Reading an antibody interface on a GGDEF domain-containing protein

The surface this antibody Fv covers is a mostly helical patch of a GGDEF domain-containing protein, where hydrophobic side chains lie among charged and polar ones. Every structure here, and every gain, loss or tie, is computed rather than measured.

The target sequence is: MYKVLIFDIKDSRKISNREDLQKTLITLIKECNRIFKEYILSPFCITCGDEWEGLLTINSPHLEIQRFFKNALPSNINFYFGIGIGEISIKDFSLPTNCLDGEAFIKAREELNKAKSNNIFS

The starting design is: VH: EVQLVQSGAEVKKPGSSVKVSCKASGGTDDDYAISWVRQAPGQGLEWMGVIFPLLKRTNYAQKFQGRVTITADESTSTAYMELSSLRSEDTAVYYCARSEELFSYLAYWGQGTLVTVSS VL: NFMLTQPHSVSESPGKTVTISCTRSSGGSGPFSTQWYQQRPGSAPTTVIYENKNRASGVPDRFSGSIDSSSNSASLTISGLKTEDEADYYCQSYNYLTYLSVFGGGTKLTVL

Here is the predicted structure of the unmutated complex.
Amino acid sequence: MYKVLIFDIKDSRKISNREDLQKTLITLIKECNRIFKEYILSPFCITCGDEWEGLLTINSPHLEIQRFFKNALPSNINFYFGIGIGEISIKDFSLPTNCLDGEAFIKAREELNKAKSNNIFS
Amino acid sequence: EVQLVQSGAEVKKPGSSVKVSCKASGGTDDDYAISWVRQAPGQGLEWMGVIFPLLKRTNYAQKFQGRVTITADESTSTAYMELSSLRSEDTAVYYCARSEELFSYLAYWGQGTLVTVSS
Amino acid sequence: NFMLTQPHSVSESPGKTVTISCTRSSGGSGPFSTQWYQQRPGSAPTTVIYENKNRASGVPDRFSGSIDSSSNSASLTISGLKTEDEADYYCQSYNYLTYLSVFGGGTKLTVL
């Protein structure tokens, strides 16, 4: 059993300085991967512009990771969050996270979409 | 390799302010952090706060909140720490220290700046 | 916020091994990751160990670091102790939710 986290910035197209936000996000993802490295099986990476995802162990502190990003991003930046617990179909962790797939990724995407539909963000 | 050079020693009166500079030289990226750490005579290291210029972010230890201001001037590669409402217990050596990332180790240290607060 | 507790002093003879502990109090959050700094009299601190066990550049391999996550405790171990190792040693860690850095109180190592 594995844990997948997916984050997606709310209203990203309305953000005035997108280059600064992208640089900030790249830096914070690198920091997160280093800080939580004992829980990370495949590092967080940006999947498309303003979304990032990572593959973690089942015992990973996902609420602490969510709070890390919330507190580190500028106060005007909100994001949706999805968590999925399940198996993965490709267990080659030398591959980038966006090459991986399976039950955990599907469930994380479903929870992210629920958060978007209900406008529940951080 | 980065070198940090701080401004010279200062003698201040109680109630005044001091501003210490920390100039970096050498190959530097823009994704670094500058921390300020002080050490009173015969005492341990006390973290005061940090600036991370890329994130436009500062954080201060609660003890110094309201009295400390940390800034950076990227055009001169210089960070500043200003401490106001000085008291005799603020007598210390003030260090700047640089990390390559916000939560990584303090890889480079300035030489220290002695600030003496006396009437 | 949390505190880091170190012994005030340790002493040992040249050639022997010394261990300096660093314990995080309750109220810490996130993984416990510790940096160790050496400070000689009149000098700025220098990094010895980072992220629990990694030696900084130029640090002899007789310096090592370890962590016991179950007790929230980190250790700096110096084997083959030399008189030049006599210094103050500080552990340091971060609170990733508040962005605060915390130093331990420091340990004076005496080499007798």
């Amino acid at each position: 059993m594995y844990k997948v986290l997916i984050f997606d910035i709310k209203d990203s197209r309305k953000i005035s300085n997108r280059e600064d936000l992208q640089k900030t996000l790249i830096t914070l993802i690198k920091e997160c991967n280093r800080i939580f490295k004992e829980y990370i099986l495949s590092p967080f990476c940006i999947t498309c512009g303003d979304e990032w995802e990572g593959l973690l162990t089942i015992n990973s502190p996902h609420l602490e990771i969510q709070r890390f990003f919330k507190n580190a991003l500028p106060s005007n930046i909100n994001f949706y969050f999805g968590i999925g617990i399940g198996e993965i179909s490709i267990k080659d962790f030398s591959l980038p996270t966006n090459c991986l797939d399976g039950e955990a990724f599907i469930k994380a995407r479903e929870e992210l979409n629920k958060a978007k539909s209900n406008n529940i963000f951080s | 390799e980065v070198q940090l050079v701080q401004s010279g020693a200062e003698v201040k009166k109680p109630g005044s302010s001091v501003k210490v500079s920390c100039k970096a030289s050498g190959g530097t990226d823009d994704d670094y952090a500058i921390s300020w750490v002080r050490q009173a005579p015969g005492q341990g290291l006390e973290w005061m706060g940090v600036i991370f210029p890329l994130l436009k972010r500062t954080n201060y230890a609660q003890k110094f909140q309201g009295r400390v201001t940390i800034t950076a001037d990227e055009s001169t590669s210089t960070a500043y720490m200003e401490l106001s409402s000085l008291r005799s217990e603020d007598t210390a050596v003030y260090y700047c220290a640089r990390s390559e990332e916000l939560f990584s180790y303090l890889a480079y240290w300035g030489q220290g700046t002695l600030v003496t607060v006396s009437s | 916020n949390f505190m880091l507790t170190q012994p005030h002093s340790v002493s040992e003879s040249p050639g022997k091994t010394v261990t300096i502990s660093c314990t995080r109090s309750s109220g810490g959050s996130g993984p416990f990751s510790t940096q160790w700094y050496q400070q000689r009299p009149g000098s700025a601190p220098t990094t010895v160990i980072y992220e629990n066990k990694n030696r900084a550049s130029g640090v002899p391999d007789r310096f090592s670091g370890s962590i016991d996550s179950s007790s929230n405790s980190a250790s700096l171990t110096i084997s083959g102790l030399k008189t030049e190792d006599e210094a103050d040693y500080y552990c340091q860690s971060y609170n990733y939710l508040t962005y605060l850095s915390v130093f331990g109180g420091g340990t004076k190592l005496t080499v007798l």

Binder residues are marked HC for the heavy chain or LC for the light chain, numbered sequentially along each. Unmarked residues belong to the target. At the start, HC Phe103 rests on Ile35 and Phe68, HC Glu101 and LC Glu51 pair with Arg34, and HC Arg57, LC Leu97 and LC Tyr99 hydrogen-bond to Asn71. Each trial is built on, and compared with, the best design so far, called the working design.

Judge the HC Tyr32His variant: does predicted binding drop? No, it climbs, and the swap is kept. Neither side chain at this CDR-H1 position has a steady contact with the target. Elsewhere, HC Leu54 gains contact with Thr27 and HC Phe103 adds a backbone hydrogen bond to Glu31, while HC Leu55 leaves Thr24. The benefit may be indirect, through how the neighboring loops settle.

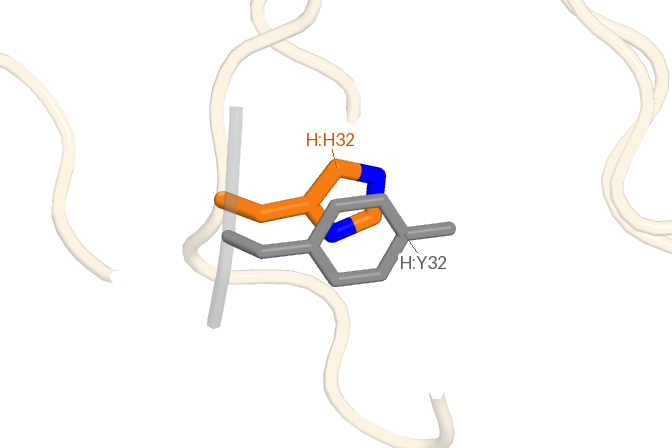
HC Tyr32His is shown with the old side chain gray and the new one orange; target residues, blue in other close-ups, are too distant to draw. Throughout, dashed lines are the polar contacts of just the one model drawn; the text counts only contacts that most of the models share.

Does HC Leu55Tyr/HC Glu101His/LC Asn54Asp make this a weaker binder? Yes, far weaker in the prediction. The swaps enlarge a CDR-H2 leucine that grazes Thr24, Leu28 and Ala72, remove the CDR-H3 acid paired with Arg34, and put a CDR-L2 acid near Lys37. No reliable bound structure emerges, and the blame cannot be assigned to any one swap.

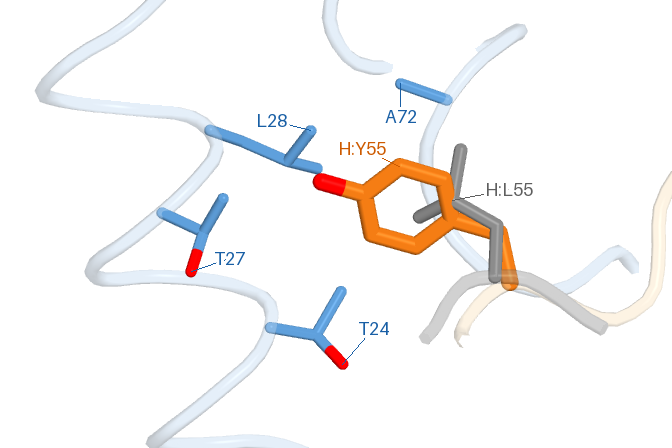
HC Leu55Tyr is shown with target Thr24, Thr27, Leu28 and Ala72.

Quick sanity check on LC Tyr99Val: gain, loss, or wash? A predicted loss. This CDR-L3 tyrosine lies against Asn71 and Ala72 and hydrogen-bonds to their backbone. Valine, short and without a hydroxyl, keeps only the packing against Asn71, which probably explains the decline. The salt bridge from LC Glu51 to Lys37 also goes.

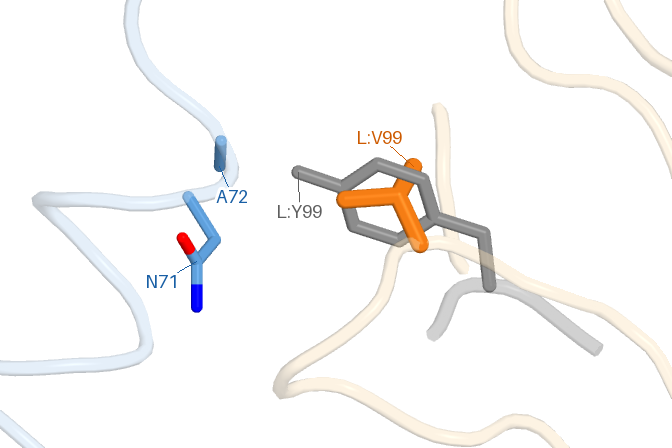
LC Tyr99Val is shown with target Asn71 and Ala72.

Is binding diminished in the HC Arg57Ile/HC Phe103His/LC Gly30Tyr variant? Yes, predicted binding is greatly diminished. Isoleucine in CDR-H2 cannot supply arginine's hydrogen bond to the Asn71 backbone, and histidine in CDR-H3 offers Ile35 and Phe68 a smaller, more polar ring. Tyrosine adds bulk where the CDR-L1 backbone bonds to Glu64. The variant cannot be placed with confidence, so these remain possible causes.

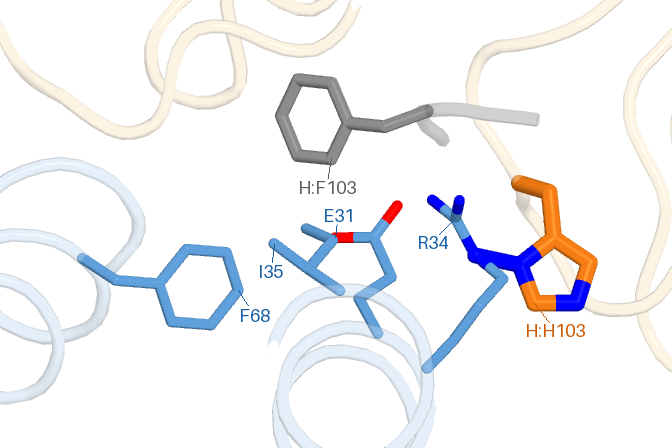
HC Phe103His is shown with target Glu31, Arg34, Ile35 and Phe68.

Judge the HC Asp30Glu variant: does predicted binding drop? Yes, it drops. The CDR-H1 aspartate forms a salt bridge with Lys23, whereas glutamate finds no lasting partner. HC Phe103 also loses its backbone bond to Glu31, and new contacts, including HC Asp31 with Thr27, do not appear to compensate. The charge is the same, so side-chain length seems to matter.

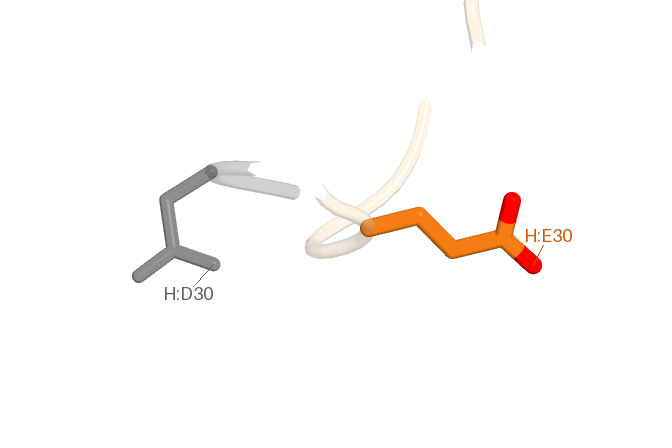
HC Asp30Glu is shown with the old binder laid onto the new pose and no target residue near enough to draw.

Does HC Arg57Lys/HC Glu101Asp/LC Leu100Asp make this a weaker binder? No, it is predicted to be a stronger one, and all three swaps join the working design. HC Lys57 keeps the hydrogen bond to the Asn71 backbone and adds packing against Ala72. HC Asp101 pairs with Lys30 instead of Arg34, though it remains near the like-charged Glu31. LC position 100, in CDR-L3, has no steady contact before or after. The added packing may help, but no swap is tested alone.

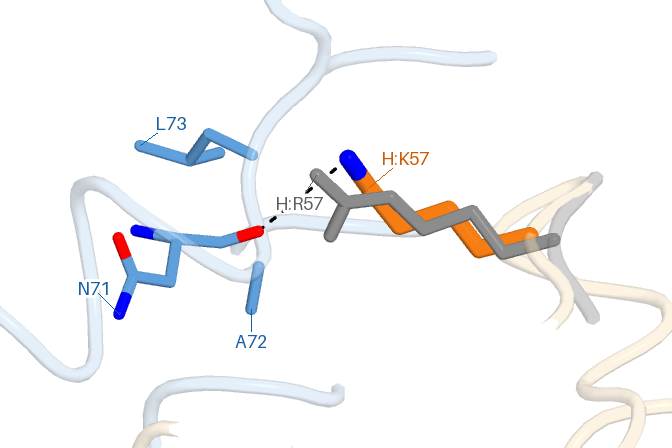
HC Arg57Lys is shown with target Asn71, Ala72 and Leu73.

Quick sanity check on HC Lys57Thr/HC Asp101Arg/LC Leu97His: gain, loss, or wash? A large predicted loss. Threonine shortens the reach toward Asn71, arginine reverses the charge facing Lys30, and histidine replaces a CDR-L3 leucine lying along Arg67. Any of these could hurt, and there is no trustworthy complex to tell them apart.

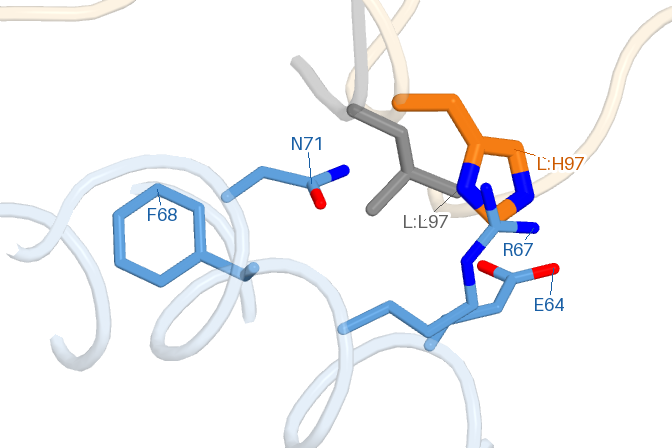
LC Leu97His is shown with target Glu64, Arg67, Phe68 and Asn71, the variant laid onto the earlier design's pose.

Is binding diminished in the HC Leu102Tyr variant? Yes, the prediction has it sharply diminished. This CDR-H3 leucine sits against Thr27 and Glu31, and with tyrosine the binder finds no dependable position on the target. A plausible reading is that the large, rigid ring does not fit so close to the helix.

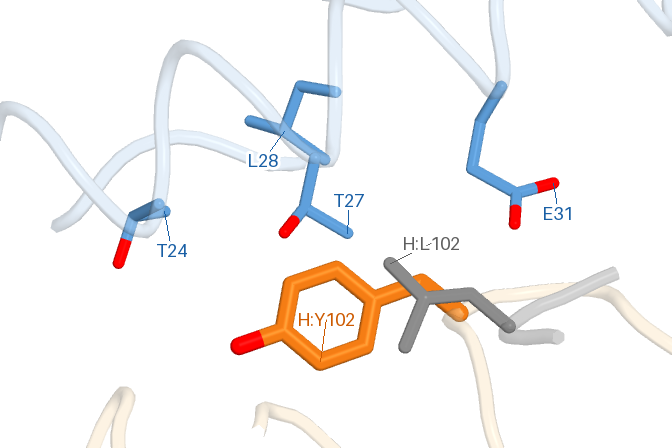
HC Leu102Tyr is shown with target Thr24, Thr27, Leu28 and Glu31.

Judge the HC Lys57Leu/HC Ser104Pro/LC Glu51Ala variant: does predicted binding drop? Yes, steeply. Leucine lacks the amine that bonds to Asn71, and alanine removes the CDR-L2 charge paired with Arg34 and Lys37. Proline constrains the CDR-H3 backbone where serine only brushes Glu31 and Arg34. The bound arrangement is too uncertain to read, leaving each swap's share unknown.

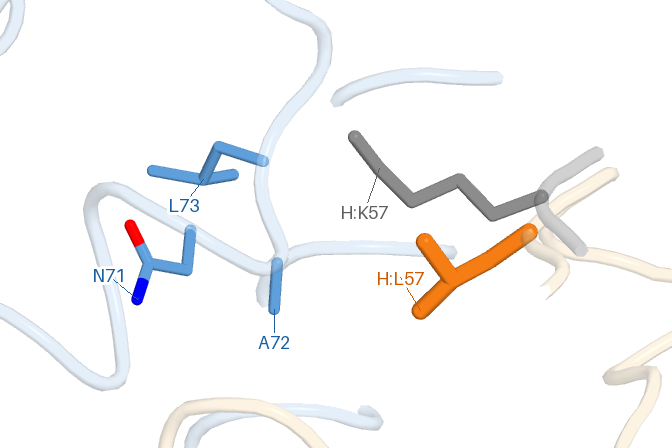
HC Lys57Leu is shown with target Asn71, Ala72 and Leu73, the variant laid onto the earlier design's pose.

Does HC Leu102Met make this a weaker binder? Yes, it is predicted to be much weaker. Methionine trades leucine's contact with Thr27 for Leu28, stays against Glu31 and adds a backbone hydrogen bond there. However, HC Asp30 loses its salt bridge to Lys23 and HC Lys57 comes off Ala72. The longer side chain may shift the heavy chain at the expense of contacts farther away.

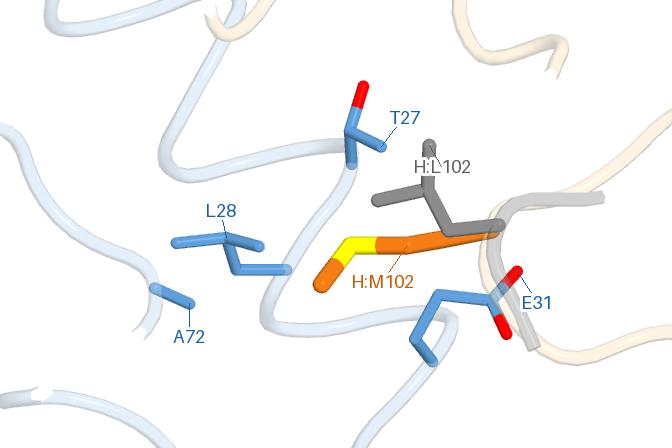
HC Leu102Met is shown with target Thr27, Leu28, Glu31 and Ala72.

Quick sanity check on HC Leu55Met/LC Ser29Arg/LC Leu97Val: gain, loss, or wash? A heavy predicted loss. The local contacts do little to explain it: methionine gains packing against Ala72, the CDR-L1 arginine skims Glu64 as serine does, and valine retains the contacts with Arg67 and Asn71. The cost may lie elsewhere, since HC Asp30 parts from Lys23, HC Lys57 leaves Ala72, and HC Phe103 loses its backbone bond to Glu31.

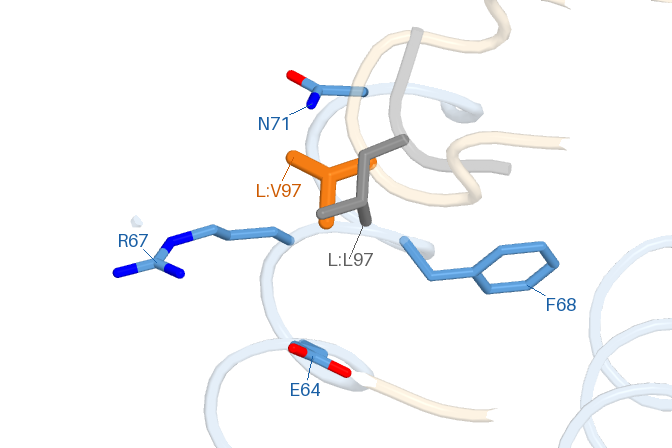
LC Leu97Val is shown with target Glu64, Arg67, Phe68 and Asn71.

Is binding diminished in the LC Gly30Tyr variant? No, predicted binding is about the same, and the working design keeps glycine. Tyrosine preserves the backbone hydrogen bond to Glu64 and adds packing against Pro61 and Glu64 without clear benefit. Being tolerated alone, it points suspicion at its earlier companions, HC Arg57Ile and HC Phe103His, although the working design has changed since that trial.

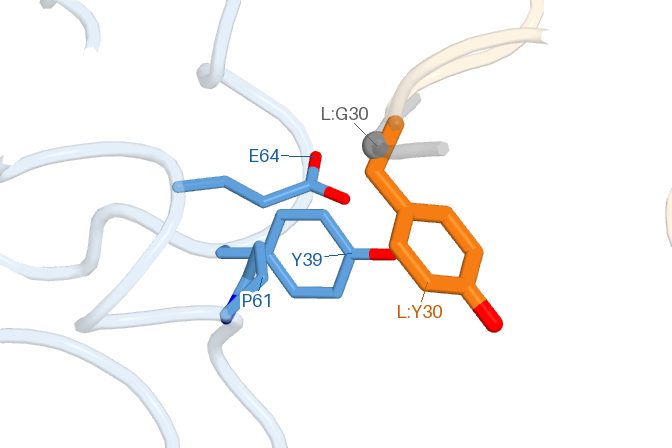
LC Gly30Tyr is shown with target Tyr39, Pro61 and Glu64.

Judge the LC Pro31Val variant: does predicted binding drop? No, it climbs, and valine is carried forward. The CDR-L1 proline touches Ile35 and Phe36, while valine lies against Phe36 and Glu64. HC Phe103 now reaches Leu28 as well. Better hydrophobic seating may outweigh the loss of the LC Gly30 bond to Glu64 and the LC Glu51 salt bridge to Lys37.

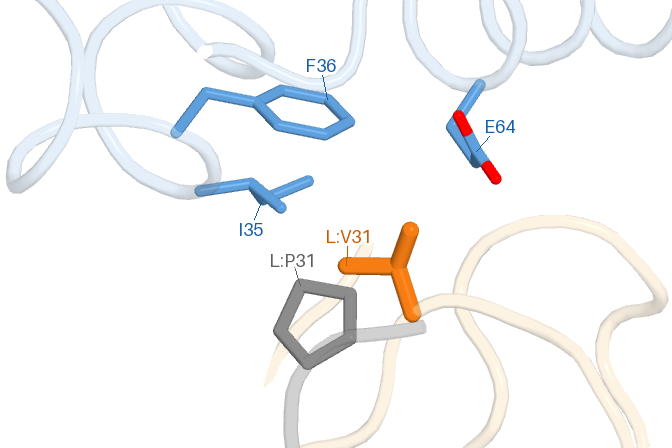
LC Pro31Val is shown with target Ile35, Phe36 and Glu64, the old binder laid onto the new pose.

Does LC Tyr96Leu make this a weaker binder? No, predicted binding is essentially unchanged, and tyrosine stays. Both residues at this CDR-L3 position cover Ile35, suggesting that nonpolar surface is what counts here. Meanwhile, HC Phe103 gains contact with Ala72 but gives up its backbone bond to Arg34.

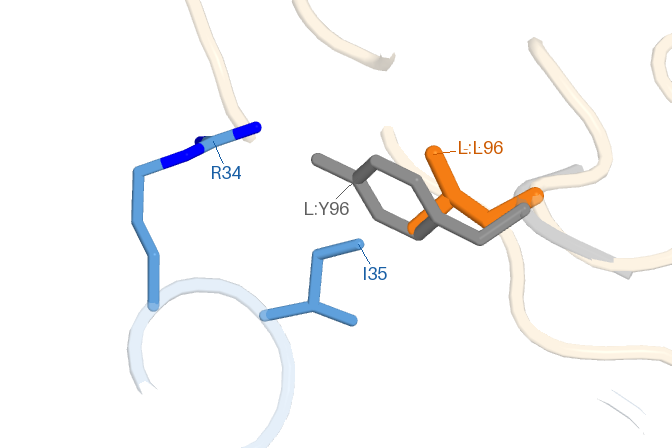
LC Tyr96Leu is shown with target Arg34 and Ile35.

Quick sanity check on LC Val31Ile: gain, loss, or wash? A predicted wash, so the working design retains valine. Isoleucine meets the same partners, Phe36 and Glu64. There seems to be room for its extra carbon, but little to gain from it.

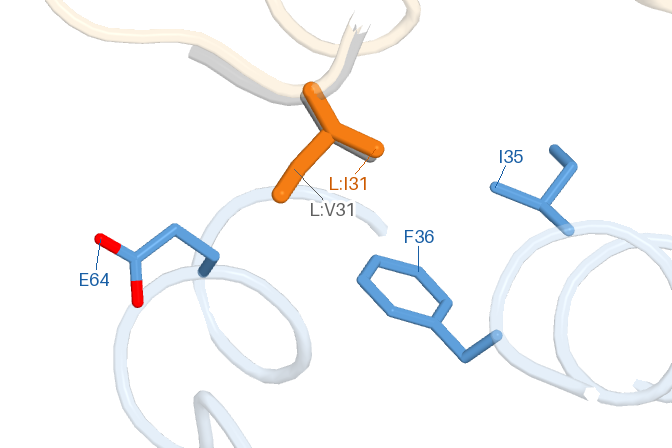
LC Val31Ile is shown with target Ile35, Phe36 and Glu64.

Is binding diminished in the HC Leu102Arg variant? Yes, predicted binding is severely diminished. Arginine abandons leucine's place on Thr27 and Glu31 and lies against Arg34, bringing positive charges together. HC Lys56 gains a salt bridge to Asp20, but HC Asp30 loses Lys23 and HC Phe103 loses Leu28. Repulsion probably adds to the poor fit suggested by tyrosine and methionine here.

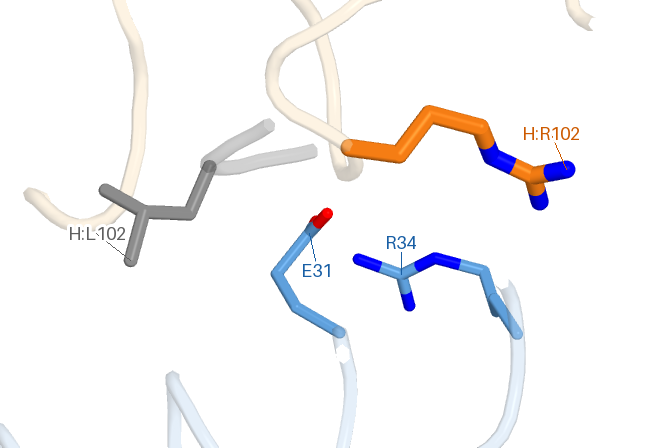
HC Leu102Arg is shown with target Glu31 and Arg34, the old binder laid onto the new pose.

The best design overall carries HC Tyr32His/HC Arg57Lys/HC Glu101Asp/LC Pro31Val/LC Leu100Asp. It is predicted to bind far better than the start, with a confidently modelled interface.

Its sequence is: VH: EVQLVQSGAEVKKPGSSVKVSCKASGGTDDDHAISWVRQAPGQGLEWMGVIFPLLKKTNYAQKFQGRVTITADESTSTAYMELSSLRSEDTAVYYCARSEDLFSYLAYWGQGTLVTVSS VL: NFMLTQPHSVSESPGKTVTISCTRSSGGSGVFSTQWYQQRPGSAPTTVIYENKNRASGVPDRFSGSIDSSSNSASLTISGLKTEDEADYYCQSYNYLTYDSVFGGGTKLTVL

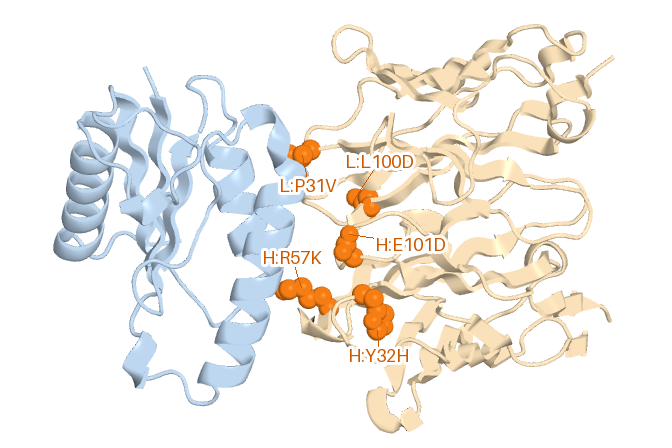
The whole final complex is shown with the target pale blue, the binder pale orange and the side chains that differ from the start as orange spheres.

What, then, does this target want from a binder? The predictions favor a hydrophobic center, with HC Phe103 against Leu28, Glu31, Ile35 and Phe68, and HC Leu102 against Thr27 and Glu31. Beside it, they favor valine or isoleucine at LC 31 for Phe36, and accept tyrosine or leucine at LC 96 for Ile35.

Around that center, they favor polar groups of the appropriate reach. HC Lys57 and LC Tyr99 hydrogen-bond to the target backbone around Asn71, while LC Leu97 bonds to that residue through its own backbone and covers Glu64, Arg67 and Phe68. Acids meet the basic residues, with HC Asp30 at Lys23, and HC Asp101 and LC Glu51 at Arg34 in the final model. Histidine is preferred to tyrosine at HC 32, despite having no steady contact.

The predictions argue against tyrosine, methionine or arginine at HC 102, a longer acid at HC 30, and valine at LC 99. Combinations that remove the long, basic side chain at HC 57 or the acid at HC 101 also fare badly, though neither change is isolated. Above all, they favor preserving the fit of the whole interface over adding a contact at one spot.